# Designing a minibinder for a Holdemanella DUF2513 protein

The target is a DUF2513 domain-containing protein from Holdemanella.

Target sequence: MKLNQDLVRLLLSAVEASPEPVNLASLDFEGFTRLEIDSHCEELFDRGFIKGEVNKYIGSTDYIAFCLTPEGSAFLESLTTKKLRFLKKLINPILHFVRDVLVQHFANKF

Starting minibinder: QERVFQNRRLWRRFLRPVRRLRRFLRQLRQQGEAGALEQEILQISEEMEAAEEEYEEEEDEDAPPTEQEDELFHRLMRAIRRLLRAA

The predicted pose of the binder on its target:
């Protein structure tokens, strides 16, 4: 299954931030469907990133998360590094635009 | 000191990548991943957008951004540099 890194960050962060068990089935995130969220919860439990219980009922599933496993915490930390790389990709065009403007401003030096 | 942006057309082109950064920073805030500097940059970019929205269409596009917009630009650049050094 292909994981959306933003959604994984949201889910693992929600578990890490909660001092109480959290039912991931009750969480909603802008830009993601219920199906995407539930399938990601299933996969994160299957990968051993979350310590908790998956309770399956007729027509619904609860994903009760107690905490992150060491593997889950390490994975979340690695996504933070990828966040910084992407942030730089968005900042670099801003810096280059400003530099280009400044170069034109001083272009009459010749 | 002369202004970096000599006209509003150039300023509006600059705002395009700033908007892309703002959208990503909003996503980071939603994810609980936005630190103090990211949140400051997001706030500045939102103030820039609000200032642009208040600009009337009758204004001359050859005129530079307002003094307020120029101050927001410098605040934005300082916050970005601080973010990059902290990383």
């Amino acid at each position: 299954m292909k994981l959306n890194q933003d959604l994984v960050r949201l889910l693992l962060s929600a578990v890490e931030a909660s001092p109480e068990p959290v039912n991931l089935a009750s969480l909603d995130f802008e830009g993601f469907t219920r199906l995407e969220i539930d399938s990601h919860c299933e996969e994160l439990f299957d990968r051993g990133f979350i310590k908790g219980e998956v309770n399956k009922y007729i027509g619904s599933t609860d994903y009760i998360a107690f905490c992150l496993t060491p593997e889950g915490s390490a994975f979340l930390e690695s996504l933070t590094t990828k966040k910084l790389r992407f942030l730089k990709k968005l900042i670099n065009p801003i810096l280059h635009f400003v530099r280009d403007v400044l170069v034109q401003h001083f272009a009459n030096k010749f | 000191q002369e202004r970096v942006f000599q006209n509003r057309r150039l300023w509006r082109r600059f705002l395009r990548p700033v908007r892309r950064l703002r959208r990503f920073l909003r996503q980071l805030r939603q994810q609980g991943e936005a630190g103090a500097l990211e949140q400051e940059i997001l706030q500045i970019s939102e103030e820039m957008e609000a200032a642009e929205e208040e600009y009337e269409e009758e204004e001359d596009e050859d005129a530079p951004p307002t003094e307020q917009e120029d101050e927001l630009f410098h605040r934005l650049m300082r916050a970005i540099r601080r973010l990059l050094r902290a990383a």

Every structure here, and every gain, loss or tie, is computed rather than measured.

## Design 1

Pro65Ile, in a binder loop, is predicted to be tolerated. Neither side chain keeps steady contact with the target, and the starting design remains the incumbent.

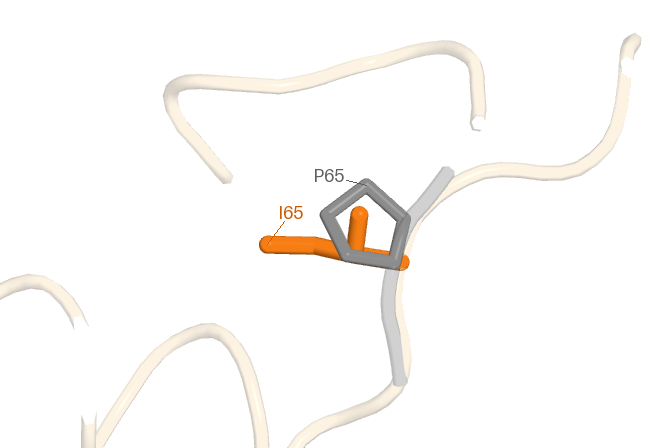
Pro65Ile, with no target residue near enough to draw; close-ups show old side chains gray, new ones orange and target residues blue. Dashes in these pictures mark polar contacts in a single prediction; the text follows the consensus of the predictions, so the two can differ.

## Design 2

Gln31Trp, in binder helix 1, leaves predicted affinity about level. Glutamine lay against target Leu10; the larger indole also reaches target Asp6 and Phe32 and hydrogen-bonds to the target's Glu30 backbone. Binder Leu28 loses target Lys83, possibly offsetting this. The incumbent stays.

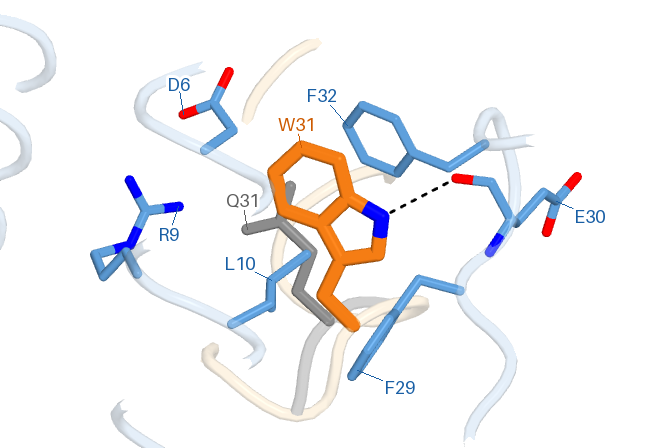
Gln31Trp near target Asp6, Leu10, Glu30 and Phe32, with the old binder superimposed.

## Design 3

Glu2Tyr + Gln31Trp is predicted to be neutral. In the N-terminal loop, Glu2 grazed target His105, while Tyr2 finds no lasting partner. Trp31 covers the same patch as before, without the hydrogen bond. Neither change is kept.

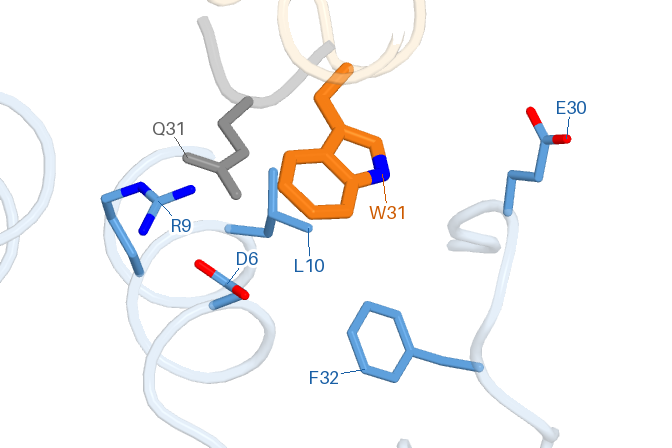
Gln31Trp beside target Asp6, Leu10 and Phe32.

## Design 4

Glu2Tyr alone makes little difference to predicted affinity. The ring now rests on target Leu102, a reasonable hydrophobic partner, but too little is gained to displace the incumbent.

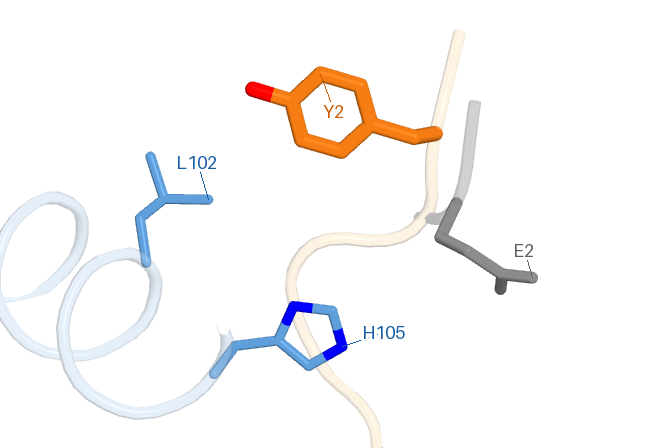
Glu2Tyr with target Leu102 and His105.

## Design 5

Gln30Arg, in helix 1, is predicted to be tolerated. A positive charge should suit target Glu30, but arginine only brushes it, as glutamine did. The change is dropped.

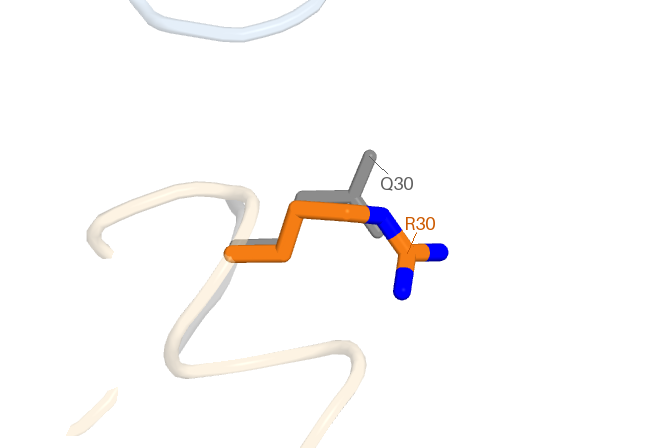
Gln30Arg with the old binder superimposed and no target residue in drawing range.

## Design 6

With Val4Leu + Glu33Lys, both in loops, predicted affinity is essentially unchanged. The longer Leu4 adds target His105 to valine's partners, Val101 and Leu102. Lys33 gains a salt bridge to target Asp6 but, like the glutamate, lies against target Arg9, so attraction and repulsion may cancel. The incumbent stands.

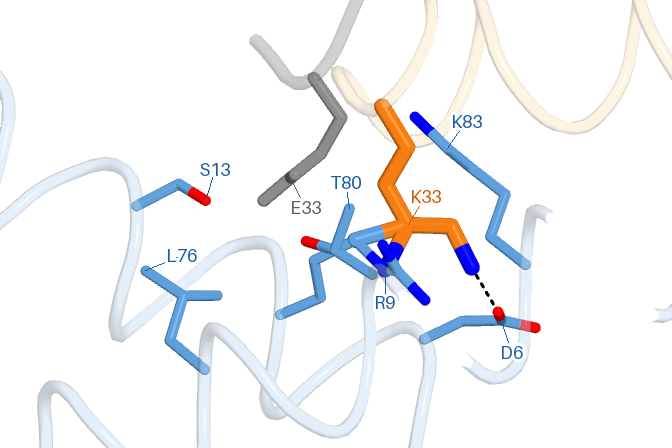
Glu33Lys near target Asp6, Arg9 and Lys83.

## Design 7

Glu2Tyr + Pro17Leu + Gln30Arg + Gln31Trp is predicted to stabilize the complex, and becomes the incumbent. Tyr2 meets target Leu102, His105 and Phe106, hydrogen-bonding to the histidine. In helix 1, Pro17 touched only target Ile94; leucine extends to Pro93 and Phe97 and is generally kinder to a helix. Arg30 now forms a salt bridge with target Glu30, and Trp31 sits as in design 2.

Pro17Leu is the only change not already found neutral alone, but it is not isolated here, so the credit belongs to the combination.

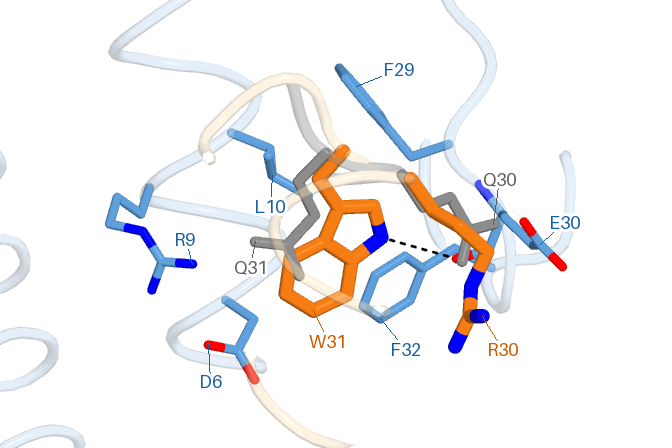
Gln31Trp and Gln30Arg near target Asp6, Leu10, Glu30 and Phe32, with the old binder superimposed.

## Design 8

Pro65Ile, made on the new incumbent, is predicted to be advantageous and is carried forward. The contacts do not explain why: this loop position still has no steady partner, and binder Tyr2 even loses target Leu102. Given the tie in design 1, any effect seems to depend on the surrounding sequence.

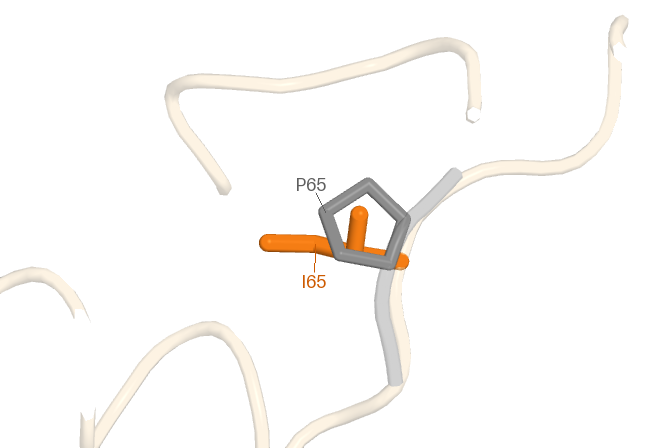
Pro65Ile, with no target residue close enough to show.

## Design 9

Predicted affinity is much lower with Arg13Lys + Phe14Ala + Leu17Arg + Arg30His, all in helix 1. Lys13 preserves the contact with target Phe97. Ala14 keeps that contact too, but cannot reach target Ile94 and Val98 as phenylalanine did. Arg17 brings charge to this greasy surface and loses target Pro93, while His30 gives up the salt bridge to target Glu30. Poorer hydrophobic packing is a likely cause, though the changes cannot be separated. None is kept.

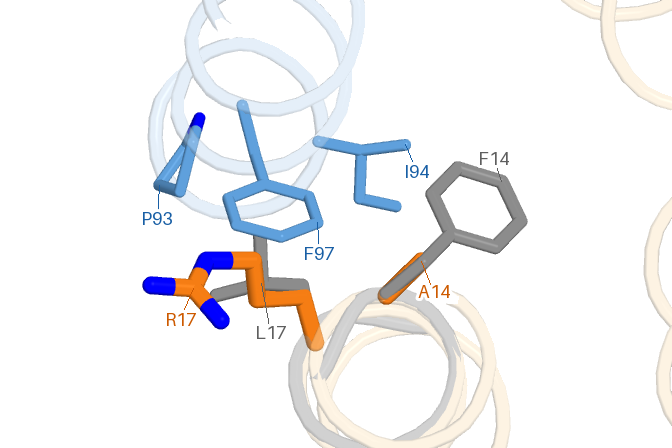
Leu17Arg and Phe14Ala against target Pro93, Ile94 and Phe97, with the old binder superimposed.

## Design 10

Phe14Trp + Trp31Ile is predicted to destabilize the complex severely. Trp14 retains phenylalanine's partners and adds a hydrogen bond to the backbone of target Ile94, though its bulk may fit less well. Ile31 touches target Asp6 and Phe32 but loses Leu10 and the backbone hydrogen bond, and binder Arg30 loses its salt bridge. Either change could be responsible, and the incumbent holds.

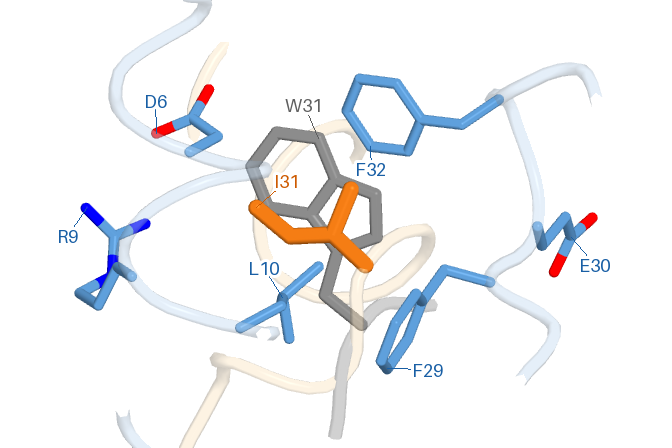
Trp31Ile among target Asp6, Leu10, Glu30 and Phe32.

## Design 11

Met77Thr, in helix 3, is predicted to be tolerated. Methionine lay across target Ile94 and Val98, whereas the shorter threonine just skims Val98. New contacts from binder Val4 and Leu10 to target Val101 may compensate. The incumbent keeps methionine.

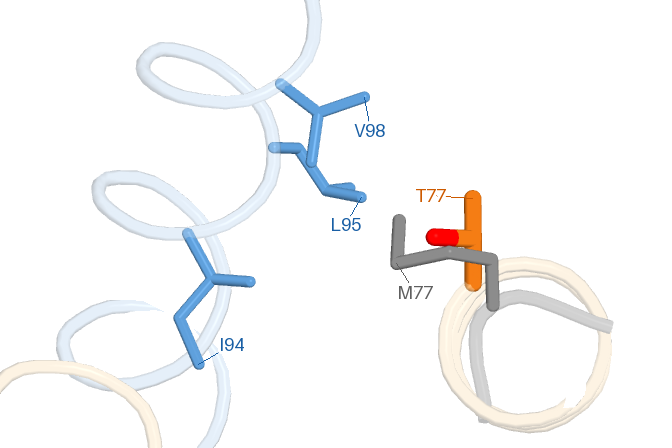
Met77Thr facing target Ile94, Leu95 and Val98.

## Design 12

Predicted affinity is higher with Leu83Gln + Ala87Met, and both pass into the new incumbent. Gln83, in helix 3, rests on target Leu87 as leucine did. At the binder's C-terminus, alanine scarcely reached target Leu84; the long, flexible methionine lies against target Leu84, Leu87 and Lys88. That added nonpolar coverage is a plausible explanation, although neither change is tested alone.

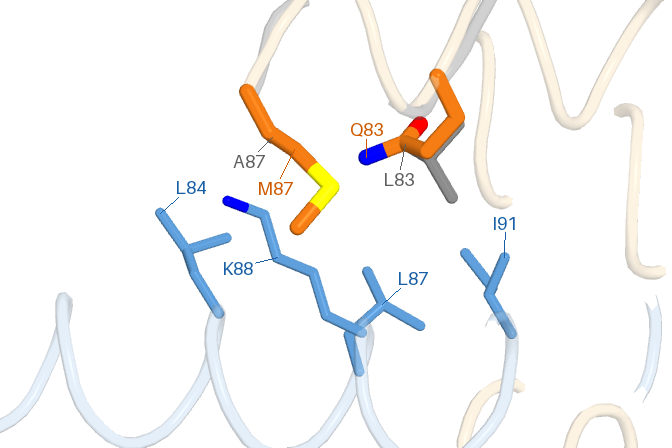
Ala87Met and Leu83Gln with target Leu84, Leu87, Lys88 and Ile91.

## Design 13

Phe73Tyr, in helix 3, is predicted to be highly damaging. Both rings sit on target Val98, so the contacts offer no explanation. The added hydroxyl may be crowded, or buried without a hydrogen-bond partner. Phenylalanine stays.

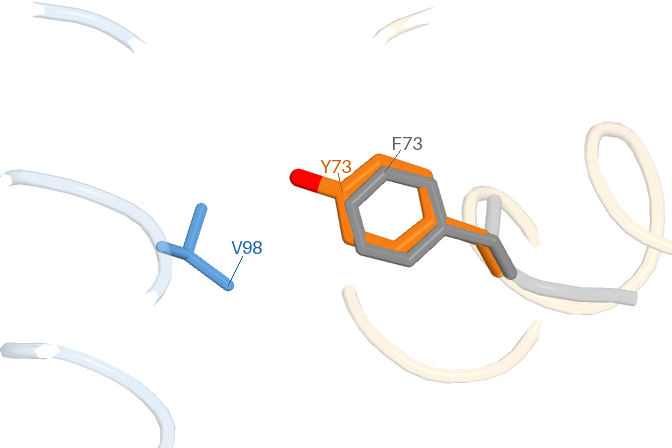
Phe73Tyr beside target Val98.

## Design 14

Leu10Met + Arg20Asp + Phe24Met + Gln83Ile lowers predicted affinity sharply. In helix 1, Met10 engages target Phe97 more fully than leucine did, and Asp20, like arginine, is marginal to target Leu90. Met24 keeps target Phe86 and Leu90 but loses Leu87, which binder Ile83 also holds more loosely than glutamine did. Binder Trp31 slips off target Asp6 and Leu10. Losing the broad ring at position 24 may contribute, but no single change can be blamed. All are discarded.

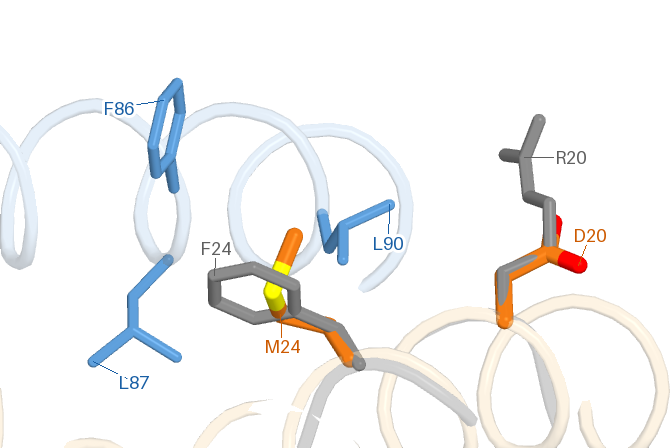
Phe24Met and Arg20Asp near target Phe86, Leu87 and Leu90, with the old binder superimposed.

## Design 15

Trp31Gln, a return to the starting residue, is predicted to destabilize the complex greatly. The indole's packing on target Asp6, Leu10 and Phe32 disappears along with its hydrogen bond, and glutamine holds nothing steadily. Nearby, binder Arg30 lets go of target Glu30, and binder Glu33 loses its salt bridge to target Arg9. Tryptophan, neutral in design 2, now appears to anchor these neighbours, and it is retained.

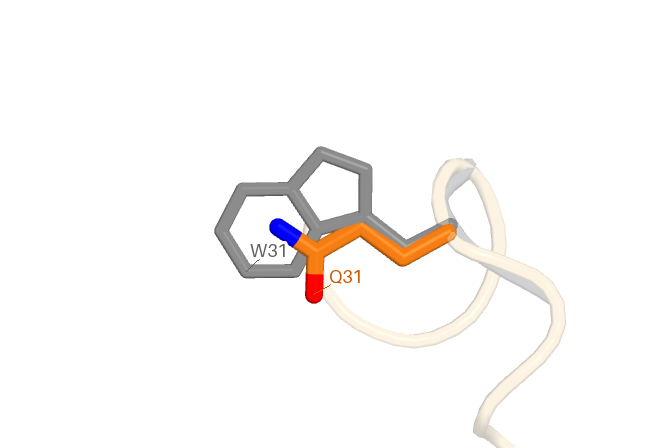
Trp31Gln with the old binder superimposed and no target residue near enough to draw.

## Design 16

Leu21Asp, in helix 1, is predicted to be severely damaging. Leucine nestled among target Leu90, Ile91 and Ile94. The variant cannot be placed reliably on the target, so its contacts are unknown, but burying a carboxylate among those aliphatic side chains would probably be costly. The incumbent is unchanged.

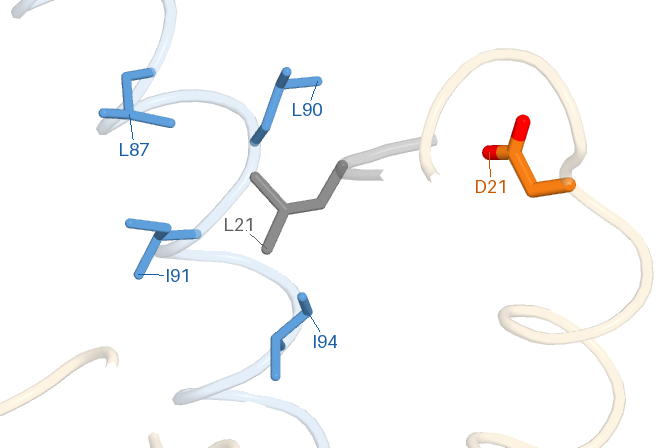
Leu21Asp laid onto the earlier design's pose, with target Leu87, Leu90, Ile91 and Ile94.

## The final design

Design 12 is the best overall, with a confidently modelled interface and much higher predicted affinity than the start. It carries Glu2Tyr + Pro17Leu + Gln30Arg + Gln31Trp + Pro65Ile + Leu83Gln + Ala87Met.

Final sequence: QYRVFQNRRLWRRFLRLVRRLRRFLRQLRRWGEAGALEQEILQISEEMEAAEEEYEEEEDEDAPITEQEDELFHRLMRAIRRQLRAM

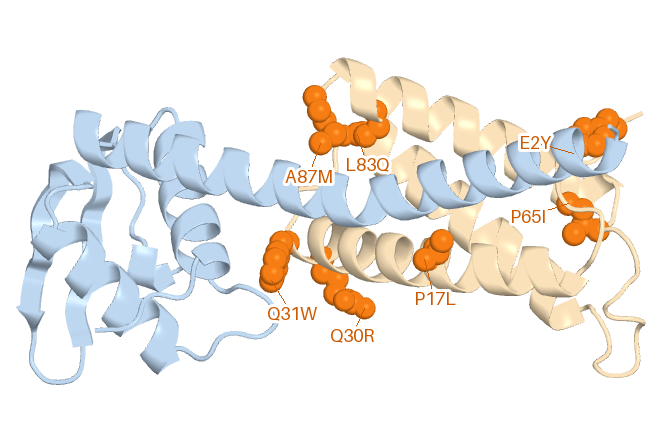
The final complex, with the target pale blue, the binder pale orange and side chains that differ from the start as orange spheres.

## What this target wants from a binder

The predictions favor nonpolar coverage of the target's helical surface from Leu84 to Leu102. Binder Phe14, Leu17, Leu21 and Phe24 line it from helix 1, with Phe73 opposite in helix 3. Single changes argue most directly for a hydrophobic residue at 21 and a ring without a hydroxyl at 73; the evidence for 14, 17 and 24 comes from combinations. A long nonpolar side chain at binder position 87 appears to extend this coverage.

At the patch around target Asp6, Leu10 and Phe32, the models prefer tryptophan at binder position 31, at least once the other retained changes are present. Beside it, binder Arg30 faces target Glu30, and binder Glu33 pairs with target Arg9 and Lys83. Binder positions 2 and 77 look more permissive, and the preference for isoleucine at 65 remains unexplained.

The predictions disfavor charged or polar groups in the hydrophobic core of the interface, and smaller replacements for its aromatic residues or for Trp31.